The target is a DUF1659 domain-containing protein from Clostridium.

Target sequence: MPAETSLVSKSLILEIENGTKSSGEILYRKKTFSGLNPNATPEDLLVVAKAIKAVLADNTGRFLESDLSELIEV

Starting antibody Fv, with heavy and light chains each numbered sequentially: VH: QVQLVQSGAEVKKPGSSVKVSCKASGGTFSNYAYSWVRQAPGQGLEWMGGISGYDGTTNYAQKFQGRVTITADESTSTAYMELSSLRSEDTAVYYCARLSPLTGFLAFWGQGTLVTVSS VL: DIVMTQSPDSLAVSLGERATINCKSSQSLLNSQFGLNSLAWYQQKPGQPPKLLIYWAFVRASGVPDRFSGSGSGTDFTLTISSLQAEDVAVYYCQQYYSTPYTFGQGTKVEIK

This is the structural model for those sequences.
Amino acid sequence: MPAETSLVSKSLILEIENGTKSSGEILYRKKTFSGLNPNATPEDLLVVAKAIKAVLADNTGRFLESDLSELIEV
Amino acid sequence: QVQLVQSGAEVKKPGSSVKVSCKASGGTFSNYAYSWVRQAPGQGLEWMGGISGYDGTTNYAQKFQGRVTITADESTSTAYMELSSLRSEDTAVYYCARLSPLTGFLAFWGQGTLVTVSS
Amino acid sequence: DIVMTQSPDSLAVSLGERATINCKSSQSLLNSQFGLNSLAWYQQKPGQPPKLLIYWAFVRASGVPDRFSGSGSGTDFTLTISSLQAEDVAVYYCQQYYSTPYTFGQGTKVEIK
Repeated sequence: MPAETSLVSKSLILEIENGTKSSGEILYRKKTFSGLNPNATPEDLLVVAKAIKAVLADNTGRFLESDLSELIEV
Repeated sequence: QVQLVQSGAEVKKPGSSVKVSCKASGGTFSNYAYSWVRQAPGQGLEWMGGISGYDGTTNYAQKFQGRVTITADESTSTAYMELSSLRSEDTAVYYCARLSPLTGFLAFWGQGTLVTVSS
Repeated sequence: DIVMTQSPDSLAVSLGERATINCKSSQSLLNSQFGLNSLAWYQQKPGQPPKLLIYWAFVRASGVPDRFSGSGSGTDFTLTISSLQAEDVAVYYCQQYYSTPYTFGQGTKVEIK
């Protein structure tokens, strides 16, 4: 059965430092910005992510994109 | 290299219409939105409206609603602004500018098109 | 519509001195999702299109000298030129992109005293 995906939305995820393990490994929590325009480019997402990082008190880890797609039978 | 190249200067009579083109290069046309901003001689900037490259949705400032039509042609990567029922106070430089769908600041601007409305 | 008001309308500053331009919006420009203010600053020299200087109220656009900085939040914003240079003679505009219709301040002309 043939199937396709249709991109519905994007989320921007910032990893934010949230303590350390006894090993010294940094723990991260995720802050998610959901429902973003599916046509947003990686460059646009980075522009927003860096601006958010600049106003946060805590250090950040990675910037991540999460894509939501609809599965469609064709 | 993002570039917005507009059509040339125009001289128009009152009551006529003008259509200004804005050809975009440097990126995928459908990933962006395009705004039109005008500036009368010696005056400030006035946002007229815009169009989303990805779905063709338009927004117009209320002052221009009913007189302005903004369109886009993805196959030529070109946005258009048509202003009808021209008056002498419509004499201005008309700019196109590109913005992302995620943000609304105008990062890239065309060179401007002078439209002169005179008898 | 969100009204953007700049002050002063014109400003004369000696070379090397600080220039300060204020911009006030009729409502908060804070994007509650991102925690960022939807406010940009532009420079326009005669015969040229506007050039983006600052976005999100404080982020310098690529290629903009360090002497340009933006600050403020909510409804009150400031553009600062820490040491005015001859090439900074221009008109400066603030712009909100919180909601359509996007709107500009009336402009501030900066001149050398």

All structures and binding effects here are computed rather than measured, and they could be mistaken.

## Mutant 1

The mutant with heavy S30→V, heavy S100→Y and light L36→F is predicted to lose much of its affinity. In the reference, which is the starting design, heavy S30 grazes target N39, heavy S100 rests against target D44, and light L36 meets the target's helical A51, I52 and V55. The mutant has no reliable pose. Aromatic rings may crowd the sites built around serine and leucine.

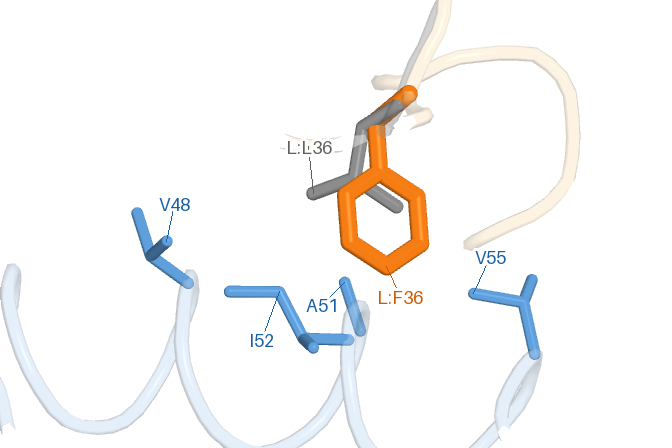
Light L36→F overlaid on the reference pose, with the old side chain gray, the new one orange, and target V48, A51, I52 and V55 blue. Each close-up shows one of several predicted models, with close polar atoms joined by dashes; the discussion ignores those that don't recur across predictions.

## Mutant 2

Combining heavy S100→R, heavy P101→H and light F34→V seems to diminish predicted affinity sharply. In the reference, heavy P101 in CDR-H3 lies against target loop residues N37 and N39, while light F34 in CDR-L1 covers target F33, L36, V48 and I52. Valine probably cannot span that hydrophobic patch, but with no dependable pose we cannot apportion the loss.

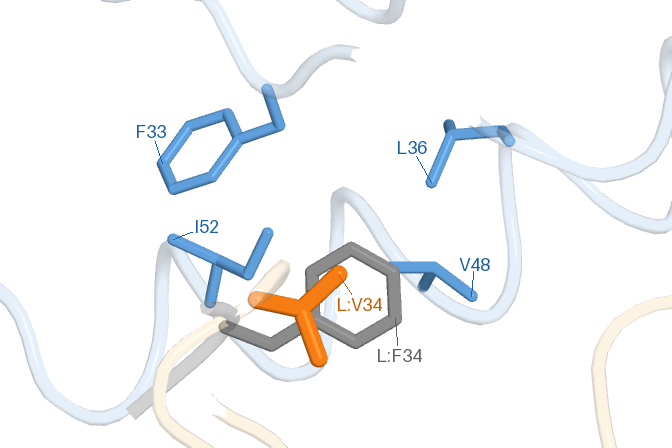
Light F34→V with target F33, L36, V48 and I52.

## Mutant 3

For heavy Y54→I, heavy L102→A and light G35→L, the prediction is strongly affinity-reducing. Heavy Y54 normally leans on target N39, light G35 just reaches target V55, and heavy L102 nestles among target L36, A40, D44, L45 and V48. The mutant cannot be placed with confidence. Alanine would presumably leave the leucine's site underfilled, though either accompanying mutation could also contribute.

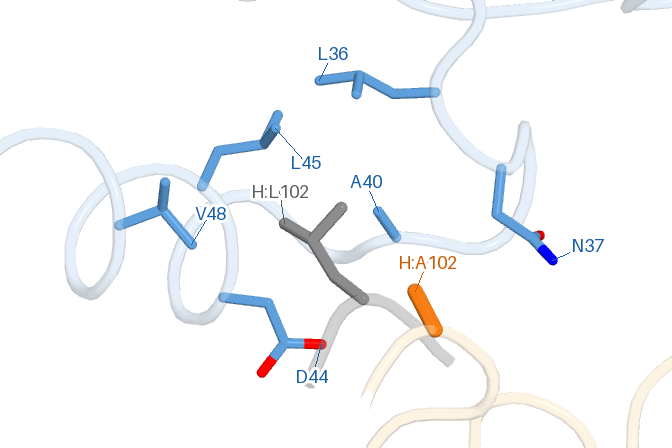
Heavy L102→A overlaid on the reference pose, with target L36, A40, D44, L45 and V48.

## Mutant 4

Per the model, heavy Y54→T with light L36→F probably lowers affinity a great deal. No convincing pose emerges. Threonine removes the ring beside target N39, and phenylalanine again replaces the leucine facing target A51, I52 and V55. Both mutants carrying this phenylalanine fare badly, which suggests a poor fit without isolating it.

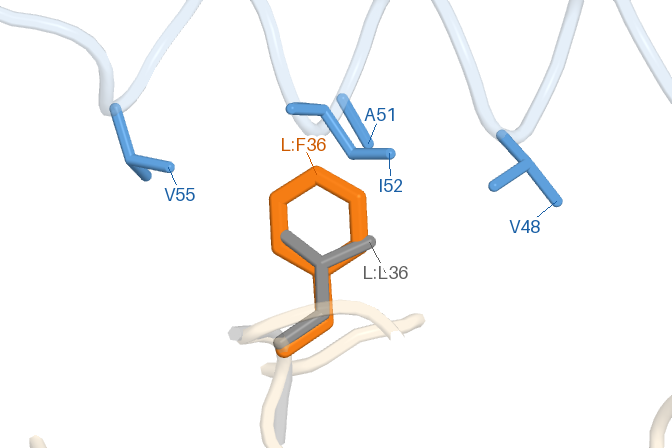
Light L36→F overlaid on the reference pose, with target V48, A51, I52 and V55.

## Mutant 5

The heavy Y32→R, light L36→I mutant is expected to lose affinity. Heavy Y32 only brushes target T41 and D44, whereas the arginine forms a salt bridge with D44. Light I36 keeps the leucine's partners, but heavy L102 loses contact with target L36. An exposed salt bridge must pay for displacing water, and here it may not compensate for disturbed hydrophobic packing.

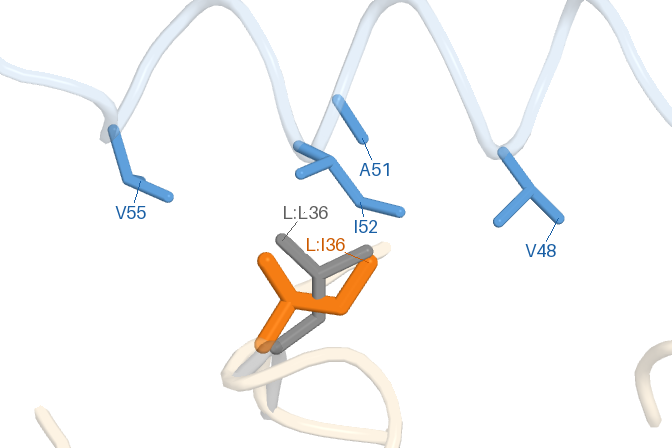
Light L36→I with target V48, A51, I52 and V55.

## Mutant 6

Together, heavy S100→R, heavy P101→L and light Q33→T appear to diminish modelled affinity greatly. Heavy R100 makes salt bridges with target E43 and D44, and heavy L101 still meets target N37 and N39. Light Q33, however, had a hydrogen bond to the backbone of target S34, and the shorter threonine merely skims target F33. That lost bond and the loss of proline's rigidity are both plausible costs.

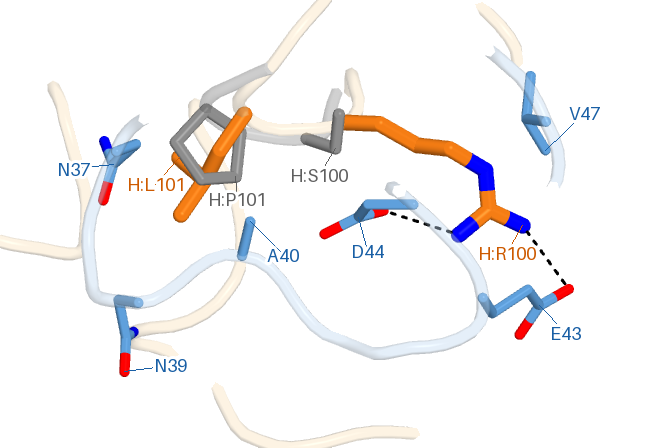
Heavy P101→L and S100→R with target N37, N39, E43 and D44.

## Mutant 7

Light L36→K with light W56→L is predicted to be strongly affinity-reducing. In the reference, both residues touch target A51, with W56 arriving from CDR-L2. The mutant's pose is uncertain. Lysine would bring a charge onto a nonpolar helix face, while leucine offers less covering surface than tryptophan.

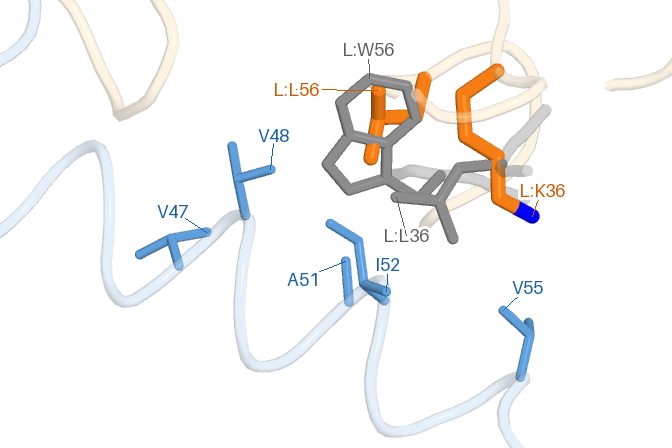
Light L36→K and W56→L with target V47, V48, A51, I52 and V55.

## Mutant 8

According to the model, heavy Y34→F, S100→R and P101→I probably lower affinity. Heavy position 34 has no stable target contact with either ring. Heavy R100 lies against target E43 and D44, forming a salt bridge with D44, and heavy I101 retains target N37 and N39. The contacts do not explain the decline. Every S100→R mutant so far also replaces the proline, so either substitution might disturb CDR-H3.

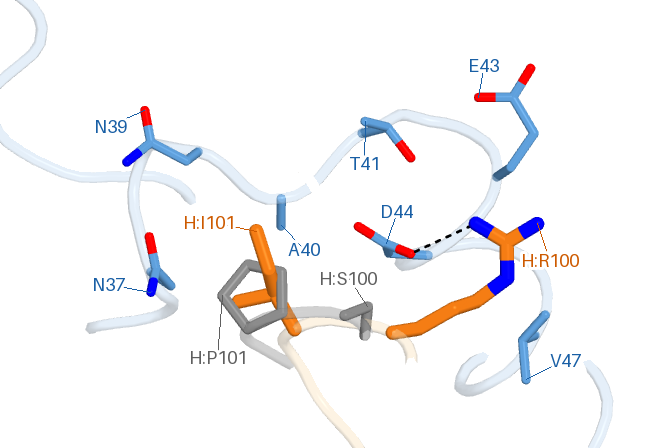
Heavy P101→I and S100→R with target N37, N39, E43 and D44.

## Mutant 9

With heavy Y54→F and light L36→N, the antibody is predicted to lose a great deal of affinity. We have no trustworthy pose. The heavy mutation keeps the ring that meets target N39 and removes only its hydroxyl. The light mutation looks more disruptive, since a polar amide would find few hydrogen-bond partners among target A51, I52 and V55.

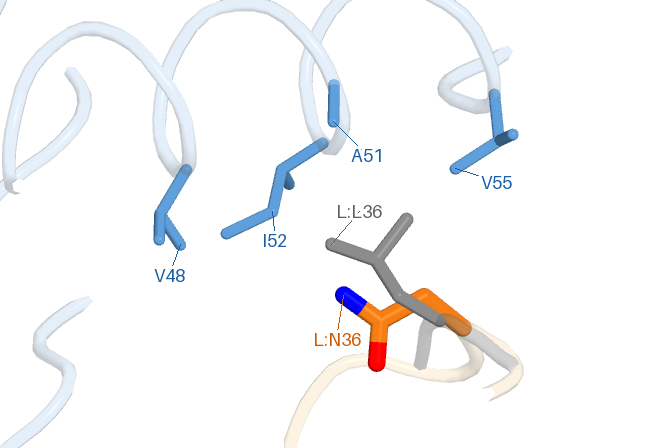
Light L36→N overlaid on the reference pose, with target V48, A51, I52 and V55.

## Mutant 10

Heavy L99→S with light T100→L seems to leave predicted affinity about intact. These positions lie in CDR-H3 and CDR-L3, and neither holds a steady target contact before or after, which may explain their tolerance. Belonging to a CDR does not by itself put a residue in the interface. The starting design remains the reference.

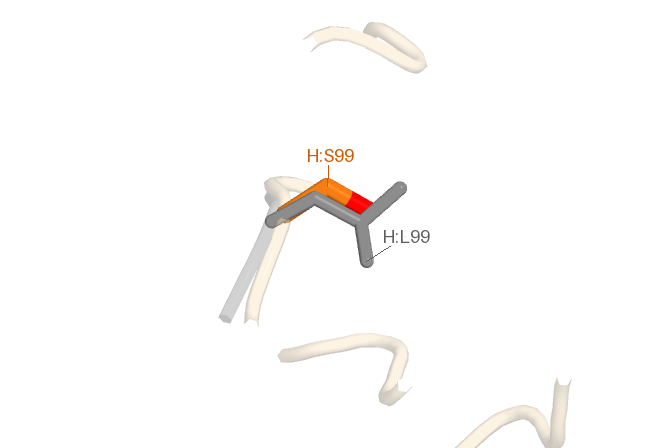
Heavy L99→S, with no target residue near enough to show.

## Mutant 11

The computed verdict on heavy N31→K with light Q33→R is strongly affinity-reducing. Heavy N31 in CDR-H1 rests on target T41, while the lysine meets target N39 instead. Light R33 lies against target L36 and gives up the hydrogen bond to the target S34 backbone. Neither new charge forms a salt bridge. As with threonine at light 33, the missing bond may be part of the cost.

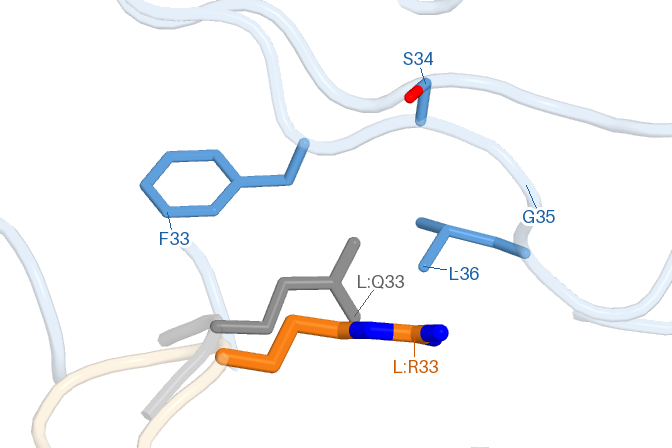
Light Q33→R with target F33, S34, G35 and L36.

## Mutant 12

The model suggests that heavy S100→Q with light F34→L lowers affinity substantially. It finds no secure pose. Glutamine needs more room than serine beside target D44. Leucine preserves hydrophobicity, but it lacks the broad, flat ring that covers target F33, L36, V48 and I52.

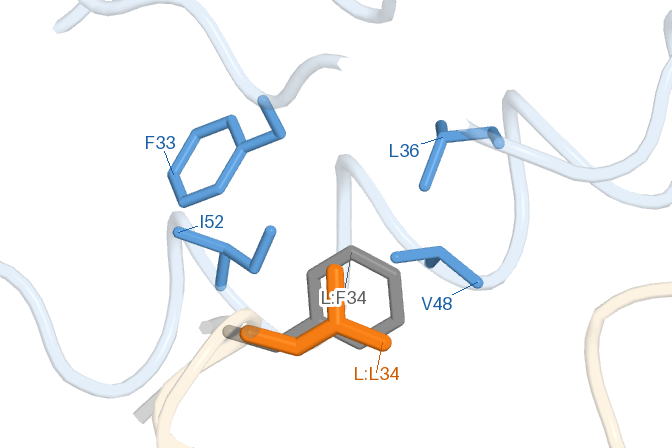
Light F34→L with target F33, L36, V48 and I52.

## Mutant 13

The heavy F105→V, light F34→L mutant is expected to lose much of its affinity. Its pose is again unresolved. Heavy F105 has only a glancing contact with target V47, though it might also support CDR-H3. Every mutant that shrinks light F34 suffers heavily, so the ring probably matters, although it is never changed alone.

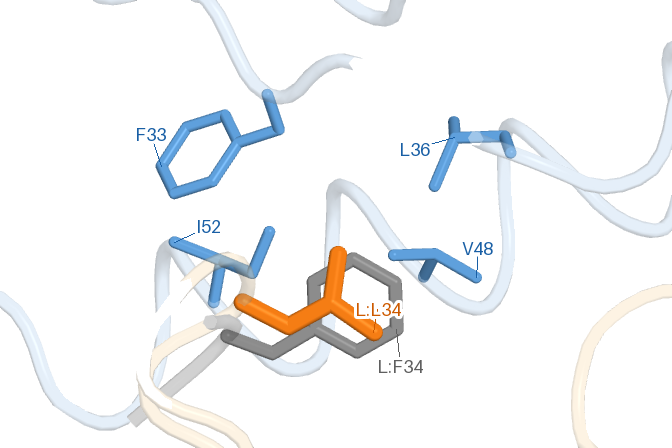
Light F34→L beside target F33, L36, V48 and I52.

## Mutant 14

Heavy Y54→D, heavy L102→F and light Y55→K seem to diminish predicted affinity severely. There is no reliable pose to inspect. Charges replace the tyrosines that meet target N39 and, from the light framework, target V47. Phenylalanine may overfill the heavy L102 site just as alanine may underfill it.

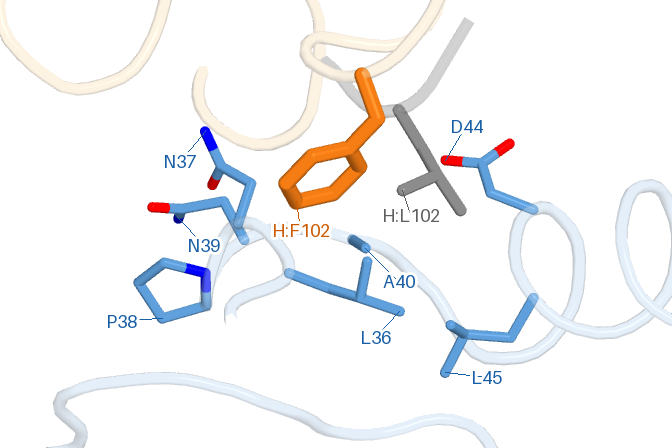
Heavy L102→F overlaid on the reference pose, with target L36, A40, D44 and L45.

## Mutant 15

For heavy A33→D, S52→N and D55→N, the prediction is affinity-enhancing. None of the original residues contacts the target steadily, and of the new ones only heavy N52 reaches it, lightly touching target N37 and N39. An amide suits this polar loop, but such faint contact explains little, and we cannot credit any one mutation. All three carry forward into the new reference.

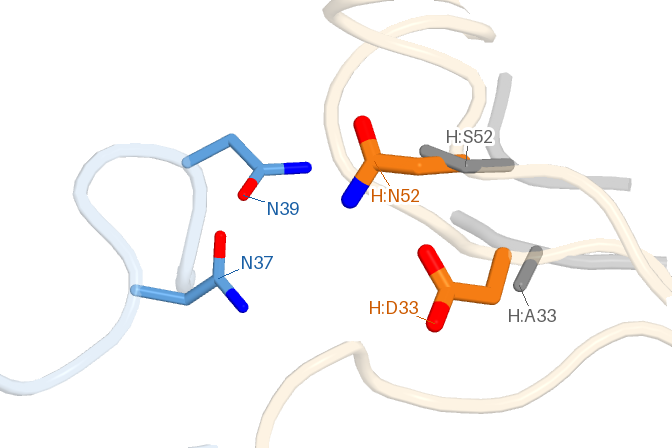
Heavy S52→N and A33→D with target N37 and N39.

## Mutant 16

Per the model, adding heavy F105→Y and A107→S probably boosts affinity over the new reference. Heavy Y105 grazes target V47 just as phenylalanine does, and heavy position 107 still has no steady contact. The contacts therefore offer no explanation, though the added hydroxyls might help settle CDR-H3. Both mutations join the reference.

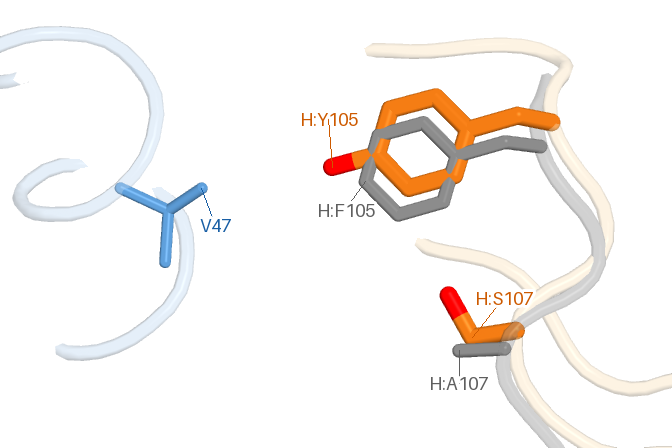
Heavy F105→Y and A107→S with target V47.

## Mutant 17

Adding heavy G53→M and light Y98→H is predicted to gain affinity. Heavy M53 in CDR-H2 brushes target N39, where glycine had no steady contact, and light position 98 has none before or after. Nearby, heavy Y54 gains contact with target P38, while heavy P101 releases target N39. The fit around this target loop may have shifted favorably, though the two mutations are not separated. Both are kept.

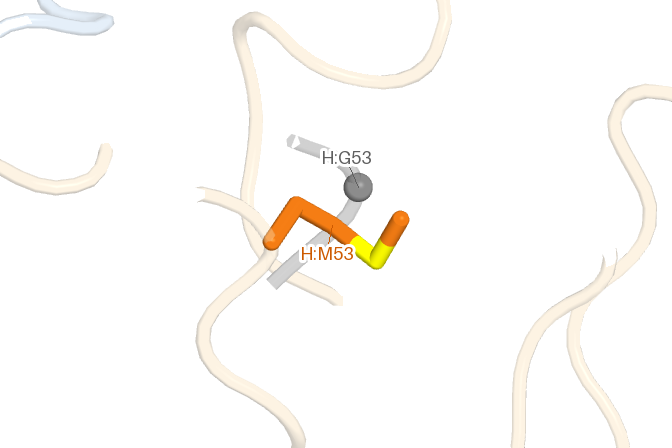
Heavy G53→M, with no target residue near enough to show.

## What the target wants

Mutant 17 is the best design overall, with a confidently modelled interface and far better predicted binding than the start. It carries heavy A33→D, S52→N, G53→M, D55→N, F105→Y and A107→S, plus light Y98→H.

Final sequence: VH: QVQLVQSGAEVKKPGSSVKVSCKASGGTFSNYDYSWVRQAPGQGLEWMGGINMYNGTTNYAQKFQGRVTITADESTSTAYMELSSLRSEDTAVYYCARLSPLTGYLSFWGQGTLVTVSS VL: DIVMTQSPDSLAVSLGERATINCKSSQSLLNSQFGLNSLAWYQQKPGQPPKLLIYWAFVRASGVPDRFSGSGSGTDFTLTISSLQAEDVAVYYCQQYHSTPYTFGQGTKVEIK

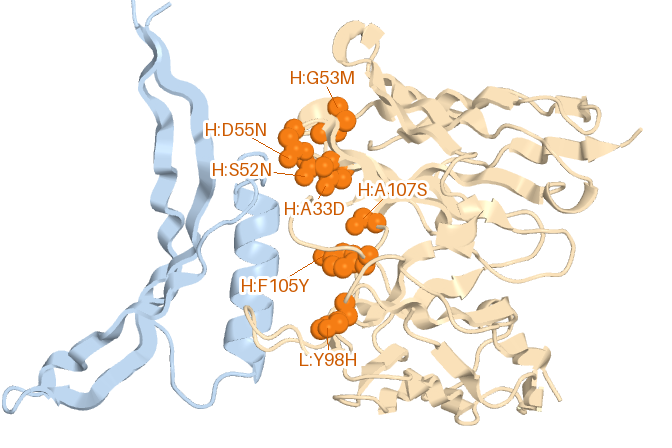
The final complex, with the target pale blue, the antibody pale orange, and side chains that differ from the start as orange spheres.

The predictions favor keeping the hydrophobic core as it is. That means leucine at heavy 102 among target L36, A40, D44, L45 and V48, phenylalanine at light 34 over target F33, L36, V48 and I52, and leucine at light 36 against target A51, I52 and V55. The aromatic light Y55, W56 and F58 cover the helix from target V47 to V55.

Around that core, they favor precise, uncharged contacts. Light Q33 hydrogen-bonds to the target S34 backbone, small heavy S100 to target D44, and the heavy S30 backbone to target N39. Heavy P101 meets target N37 and A40, heavy Y54 meets target P38 and N39, and heavy N31 meets target T41.

Since mutations always come in groups, the lessons for single positions remain inferences. The predictions argue against resizing core residues, putting polar or charged groups on the hydrophobic helix face, and giving up established contacts for salt bridges to target E43 or D44. They favor preserving the central fit and varying its periphery, particularly the heavy-chain loops.